# Mutating a minibinder against a DUF4132 domain-containing protein

The target is a bacterial DUF4132 domain-containing protein.

Target sequence: MPFDPILPHRVKPSELELINPVWIDIEANPKEFVADQSLTYLWVLRDDGKVILGIEEPWKYPQAFSDAVREKLDEMRDHYEAQYQQNEKDGSGGHPTLAAWFDETGRADPRGGYAFLGGELKYDGQIGGWMLSNRSGRFGRGAGLTDGTVSEEAVLEAMSFAAQVIEAQTGLNVSIEVVRK

Starting binder sequence: EERYVYQNREVRRLLALLFFSYYLLRKLVKDGGRGKVREAFKPALRLVRRYFRAVNGDRPYFFFRRR

In silico complex, binder last:
Amino acid sequence: MPFDPILPHRVKPSELELINPVWIDIEANPKEFVADQSLTYLWVLRDDGKVILGIEEPWKYPQAFSDAVREKLDEMRDHYEAQYQQNEKDGSGGHPTLAAWFDETGRADPRGGYAFLGGELKYDGQIGGWMLSNRSGRFGRGAGLTDGTVSEEAVLEAMSFAAQVIEAQTGLNVSIEVVRK
Amino acid sequence: EERYVYQNREVRRLLALLFFSYYLLRKLVKDGGRGKVREAFKPALRLVRRYFRAVNGDRPYFFFRRR
């Protein structure tokens, strides 16, 4: 296989305006994460090696959130829908905000962040465990796998590292799904 | 769509090591190339700690696996 290393992708400052309300650093707070098999989680592998989890399209699950977060869900939905209507290719929602860096005051770094890869983490009843996938426009198949600038082996290596982190921190039984196209 | 599922944990551990090695080398070369070799060690050491935590876990094997 050609040696096509995966490179981190920068998150634009405009993509950090509405941070996913479920932003979970599992390394920092492993005991606070309780996986819900009915939800689809988002994940990114940041350029500092951390895995950050979120919830895909959280406005679809308002009962999972406090009243304060529920008030923000409609704004988040409207923001992502407006970007999608403007033919913005990164309107998939959620993943870029997981790459955010926060300062000591809890503010997102205005210069943005970087992530190697990301996708979905979803329970699969057929295998009796969780499937970690690269289903993301920016960080998954768009990380160069579809156009061939990044090899499948490089993607699998990064996903393998992320899966090890997730299993070590959460105890979940994780398998890896690589989607090429 | 084309997709592949990987479940072998020993192979996954090897692949995670390959990513860790690549990332560590990238950090050292990139930061060293900018003349900031000493400043490259702290992020690299942090990554080493993350790798060992990912491989060994924070708890004894039987407690970790029982969840």
């Amino acid at each position: 296989m050609p040696f096509d290393p995966i490179l981190p992708h920068r998150v634009k400052p405009s993509e950090l305006e509405l941070i996913n309300p479920v932003w979970i650093d599992i390394e920092a707070n492993p005991k606070e994460f309780v996986a819900d098999q009915s939800l689809t989680y988002l994940w990114v592998l940041r350029d500092d090696g951390k895995v950050i989890l979120g919830i895909e399209e959280p406005w679809k699950y308002p009962q999972a959130f406090s009243d304060a977060v529920r008030e923000k869900l409609d704004e988040m939905r409207d923001h992502y829908e407006a970007q999608y209507q403007q033919n913005e290719k990164d309107g998939s929602g959620g993943h870029p905000t997981l790459a955010a860096w926060f300062d000591e005051t809890g503010r997102a770094d205005p210069r943005g962040g970087y992530a190697f890869l990301g996708g979905e983490l979803k329970y699969d009843g057929q295998i009796g465990g969780w499937m970690l996938s690269n289903r993301s426009g920016r960080f998954g198949r768009g990380a160069g796998l579809t156009d061939g600038t990044v090899s499948e082996e490089a993607v699998l290596e990064a996903m393998s590292f992320a899966a090890q982190v997730i299993e070590a921190q959460t105890g979940l039984n994780v398998s890896i799904e690589v989607v090429r196209k | 769509e084309e997709r592949y599922v990987y479940q072998n944990r020993e192979v996954r551990r090897l692949l995670a090591l390959l990513f860790f090695s690549y990332y560590l080398l990238r950090k050292l070369v990139k930061d060293g190339g900018r003349g900031k070799v000493r400043e490259a060690f702290k992020p690299a050491l942090r990554l080493v700690r993350r790798y060992f935590r990912a491989v060994n876990g924070d708890r004894p094997y039987f407690f970790f696996r029982r969840r």

All structures here are computed, and the effect of each mutation is inferred from those predictions rather than measured.

## 1. L47K

As a variant of the starting design, L47K is predicted to be a far weaker binder. L47, in the binder's second helix, only grazes target D48, G49 and F161, yet with lysine there the complex has no reliable pose. Such light contacts do not explain so large a loss. The starting design remains the running best.

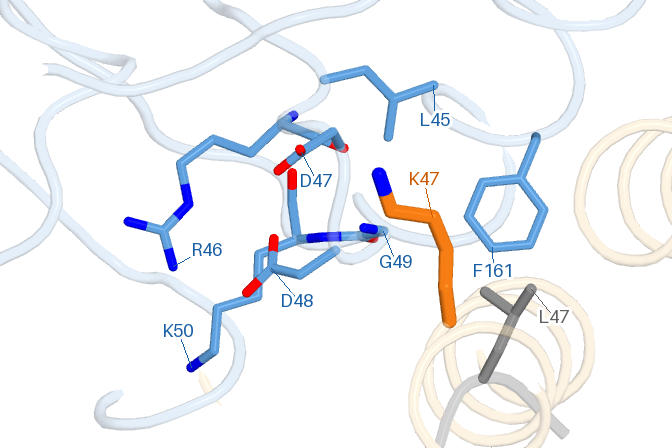
L47K overlaid on the earlier pose near target D48, G49 and F161, with the old side chain gray, the new one orange and target residues blue. Dashes in these pictures mark polar contacts in a single prediction; the text goes by what most predictions agree on, which may be fewer bonds.

## 2. Y4R

Swapped into the running best, Y4R boosts predicted binding. This position in the binder's first strand makes a backbone hydrogen bond with target V178, which arginine preserves. The new side chain lies near the like charge of target R180, and binder A54 loses touch with target Q164, so the contacts offer no clear reason for the gain. Y4R is carried forward.

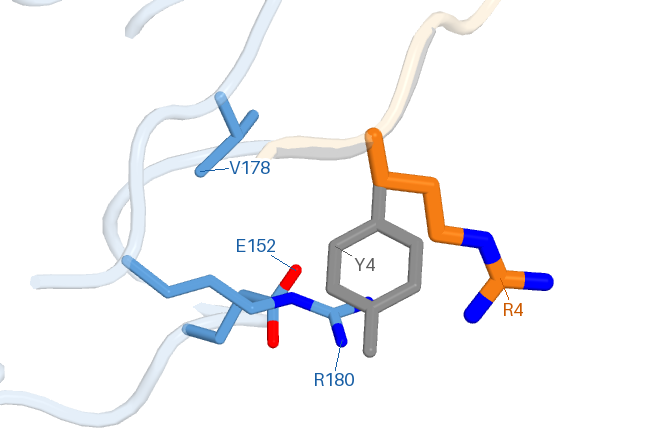
Y4R with target E152, V178 and R180.

## 3. F19Y and R65S

Introduced together, F19Y and R65S impair modelled binding. F19, in the binder's first helix, nestles among target L45, F116, E157, A158 and F161. Tyrosine keeps most of these neighbors but trades target F116 for F3, while binder Y22 loses its hydrogen bond to the backbone of target I6. Loop position 65 makes no lasting contact with either side chain. The added hydroxyl may fit poorly in this largely nonpolar pocket, although its effect is not isolated. Both mutations are dropped.

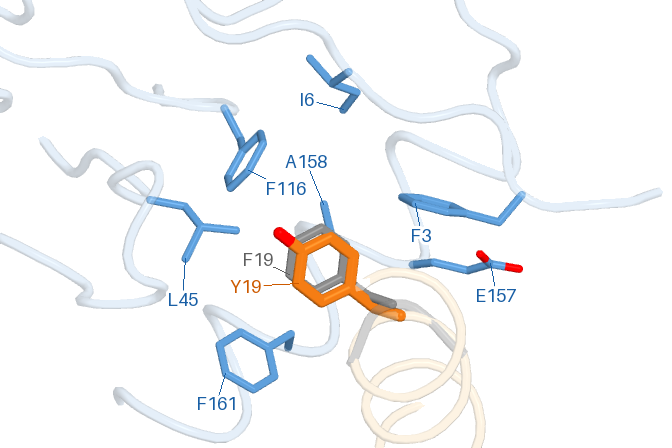
F19Y among target F3, L45, F116, E157, A158 and F161.

## 4. F19E

The F19E variant is expected to bind far less tightly than the running best, and no dependable pose emerges. Glutamate removes the ring that lies against target L45, F116 and F161, and would put a negative charge beside target E157. Lost packing and the cost of burying a charge are the likely causes. F19 stays.

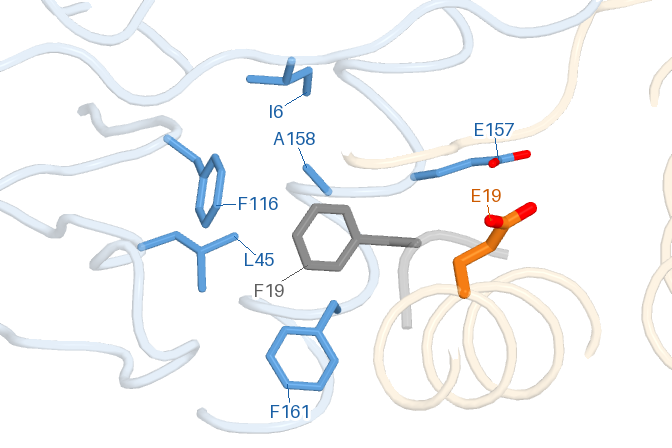
F19E with target L45, F116, E157 and F161.

## 5. Y23L and L47R

With Y23L and L47R built in, the binder is predicted to be a tighter partner. Y23, in the first helix, hydrogen-bonds to the backbone of target D47 and D48 and rests against F116. Leucine gives up those bonds and sits against target G49, F116 and F161. Binder Y22 also reaches target F116, though binder R50, Y51 and A54 each lose some packing. R47 has no persistent contact in this model.

A compact hydrophobic side chain may suit the two target phenylalanines better, but the credit cannot be divided. Arginine's acceptance here also cautions against blaming L47K on charge alone. Both mutations join the running best.

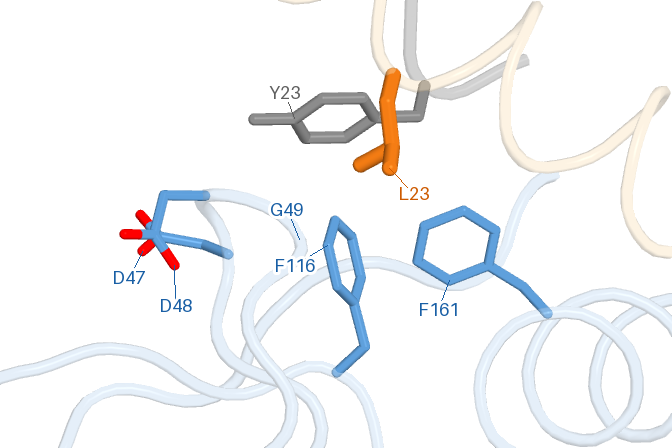
Y23L with target D47, D48, G49, F116 and F161.

## 6. R3E and F20R

As a variant of the running best, R3E with F20R is a far weaker binder in the prediction, with no trustworthy pose. Binder R3, in the first strand, forms a salt bridge with target E177 and touches V179. Binder F20, in the first helix, lies against target F161. The pair would turn an attraction into a repulsion and remove an aromatic contact, and either could contribute. Neither is kept.

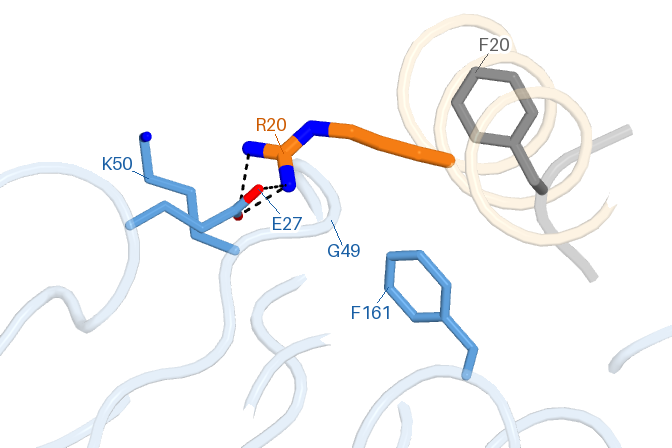
F20R with target E27, G49, K50 and F161.

## 7. Y6E and R26T

Swapped in together, Y6E and R26T sharply impair predicted binding and leave the pose unresolved. Binder Y6 pairs its backbone with target I176, lays its ring against L156, I176 and V178, and hydrogen-bonds to E152. Glutamate would cover that hydrophobic patch poorly and could repel E152. In the first helix, threonine may be too short to reach target P8 and F116 as R26 does. The running best is unchanged.

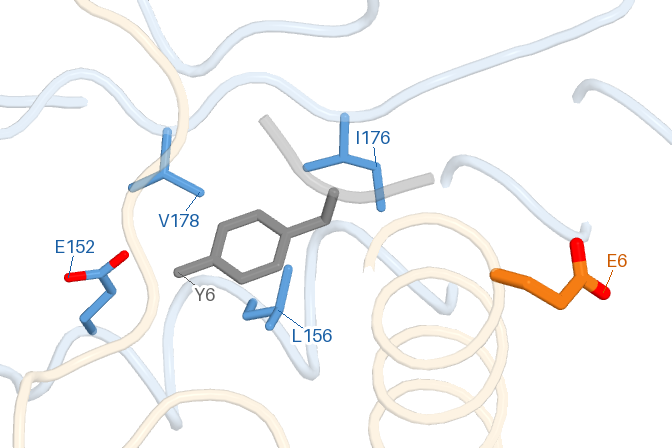
Y6E overlaid on the earlier pose with target E152, L156, I176 and V178.

## 8. E1D and R12F

When introduced into this binder, E1D and R12F greatly weaken computed binding, and no credible pose remains. Binder R12, in the first helix, lies along target S160, A163 and I176, forms a salt bridge with E167, and hydrogen-bonds to Q164 and the backbone of V174. Phenylalanine can supply none of those polar interactions. At the binder's N terminus, aspartate keeps the charge that pairs with target R135 but shortens its reach. R12F seems the larger disruption, though it is not tested alone. Both are discarded.

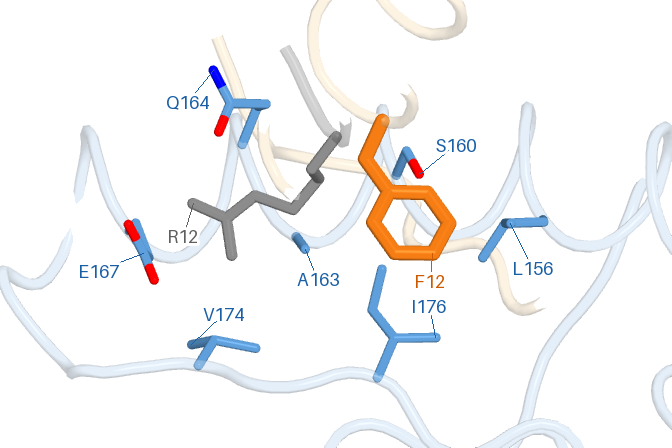
R12F overlaid on the earlier pose with target S160, A163, Q164, E167, V174 and I176.

## 9. R3E, R4D, V5R and F20Y

The variant carrying R3E, R4D, V5R and F20Y is predicted to bind far less tightly, without a settled pose. In the running best, binder R3 and R4 form salt bridges with target E177 and E152, respectively, and acidic replacements would oppose both. V5R puts a charge where valine meets target M131, and F20Y adds a hydroxyl near target F161. The charge reversals are plausible causes, but the effects cannot be separated. None is retained.

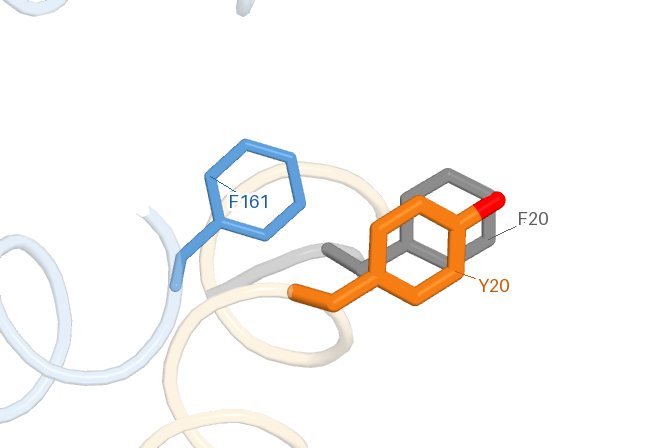
F20Y overlaid on the earlier pose beside target F161.

## 10. E1M, R3E, V5N and R38Y

With E1M, R3E, V5N and R38Y engineered in, the binder is expected to be a far looser partner, and its placement is uncertain. Binder E1 and R3 would lose their salt bridges to target R135 and E177, and polar asparagine would replace valine against target M131. R38, in the binder's second helix, has no regular target contact. Weakened recognition along the first strand is a reasonable inference, and the set is dropped.

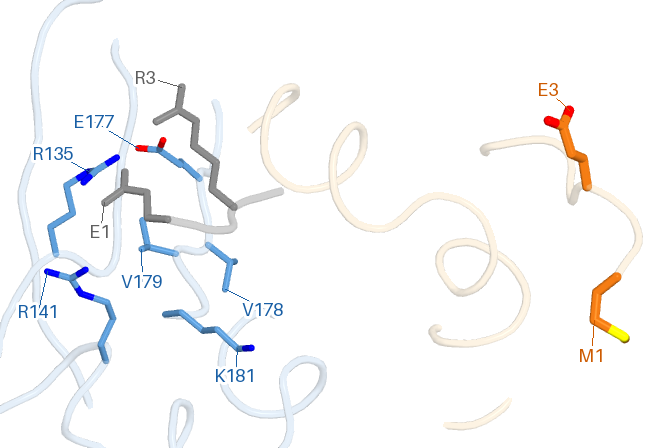
R3E and E1M overlaid on the earlier pose with target R135, R141, E177 and V179.

## 11. E2M and F19Y

As a variant of the running best, E2M with F19Y is modelled as a far weaker binder that finds no convincing pose. Binder E2, in the N-terminal loop, rests against target R180 and shares a backbone hydrogen bond with it. Methionine could keep that bond but lacks the complementary charge. F19Y again brings a hydroxyl to the pocket by target L45 and F116. Its presence in both weakened variants suggests a poor fit without proving it. Neither mutation is kept.

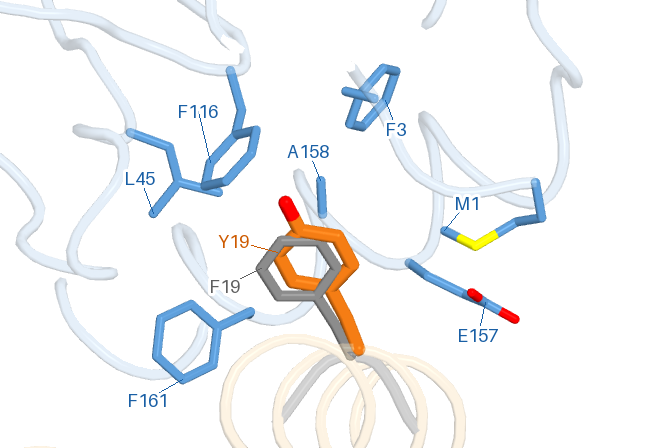
F19Y with target F3, L45, F116, E157 and F161.

## 12. V5I, L15M, L25A and N56D

Swapped into the running best, V5I, L15M, L25A and N56D boost predicted binding. Isoleucine maintains the nonpolar contact with target M131. In the first helix, methionine keeps leucine's contacts with target L156 and E157 and extends to E153. Binder positions 25 and 56 make no sustained target contact before or after.

Along the binder's second helix, R47 gains a hydrogen bond to the backbone of target D48, R50 meets target Q169, and Y51 hydrogen-bonds to target E27. Methionine's reach may help, but the gain belongs to the set, and all four are carried forward.

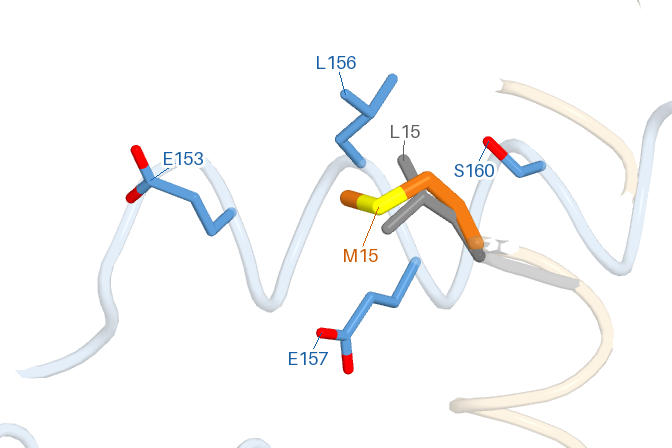
L15M with target E153, L156, E157 and S160.

## 13. M15L and G33E

Introduced together, M15L and G33E severely impair predicted binding, leaving no reliable pose. Restoring leucine may forfeit the contact with target E153, but earlier designs dock with L15, so that alone is an unlikely explanation. Binder G33 lies in a loop with no stable target contact, where glycine might permit a turn that glutamate strains. The contacts do not settle the matter, and both mutations are dropped.

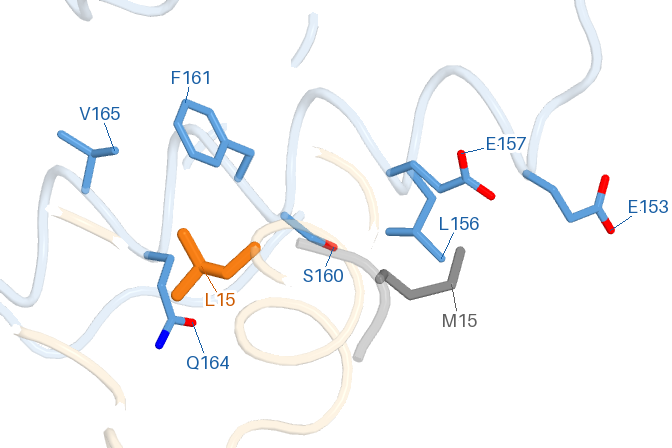
M15L overlaid on the earlier pose with target E153, L156 and E157.

## 14. F20R and R49F

The F20R and R49F variant is computed to bind less tightly than the running best. Like phenylalanine, R20 lies against target F161, and it adds a hydrogen bond to target Q164. However, binder R12 loses its own bond to Q164, and binder R47 loses its links to target E27 and D48. Position 49, in the second helix, has no consistent contact in either form.

The two arginines may compete for Q164. The surviving pose also suggests that F20R alone does not account for the larger loss seen with R3E. The running best stands.

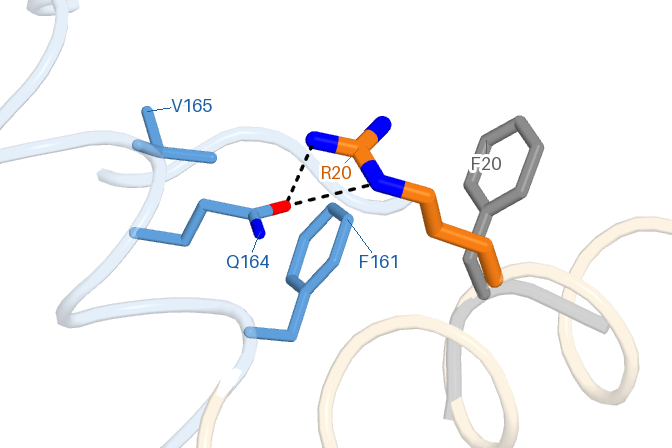
F20R with target F161, Q164 and V165.

## 15. Y6S, R9K, R12Q and R49F

With Y6S, R9K, R12Q and R49F built in, the binder is predicted to be a far looser partner, with no well-defined pose. Serine removes the ring covering target L156, I176 and V178. Binder R9, in the first helix, pairs with target E167 and hydrogen-bonds to N173, and lysine keeps its charge but has fewer hydrogen-bond donors. Glutamine cannot reproduce binder R12's salt bridge to E167, while R49F removes no lasting contact. The losses probably compound, and none of the mutations is kept.

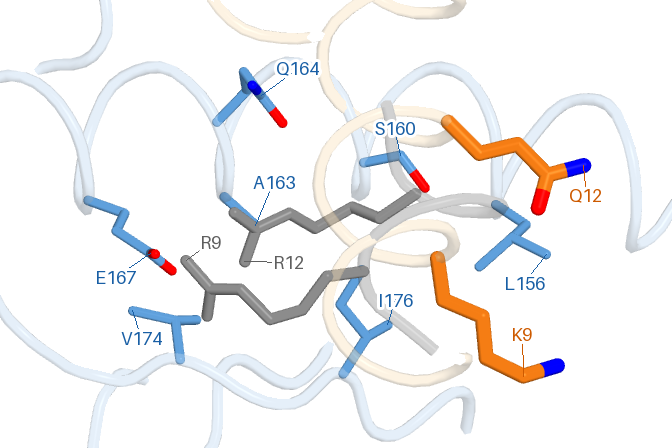
R12Q and R9K overlaid on the earlier pose with target Q164, E167, V174 and I176.

## What the target favors

The best design overall is variant 12, which carries Y4R, V5I, L15M, Y23L, L25A, L47R and N56D. It has a confidently modelled interface and is predicted to bind far better than the starting design.

Final binder sequence: EERRIYQNREVRRLMALLFFSYLLARKLVKDGGRGKVREAFKPALRRVRRYFRAVDGDRPYFFFRRR

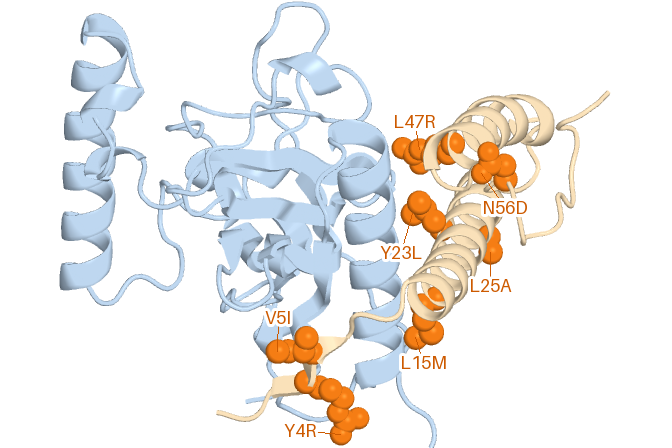
The final complex, with the target pale blue, the binder pale orange and side chains that differ from the start as orange spheres.

The predictions favor a binder strand that pairs with the backbone of target I176, V178 and R180. Along it, they favor acidic E1 facing target R135 and R141, basic R3 facing target E177, arginine at position 4, a nonpolar residue at 5 against target M131, and Y6 over target L156 and I176.

The binder's first helix does best with R9 and R12 engaging target E167, followed by a hydrophobic face of M15, F19, F20 and L23 against target L156, L45, F116 and F161. In the second helix, binder R47, R50 and Y51 offer polar partners to target E27.

The predictions disfavor a charge at binder position 19 most directly. Because the other changes come in combinations, the evidence is less direct against tyrosine at 19, acidic residues at 3 and 4, and replacing Y6, R12 or F20. Even lightly engaged positions deserve care, as the large predicted loss with L47K shows.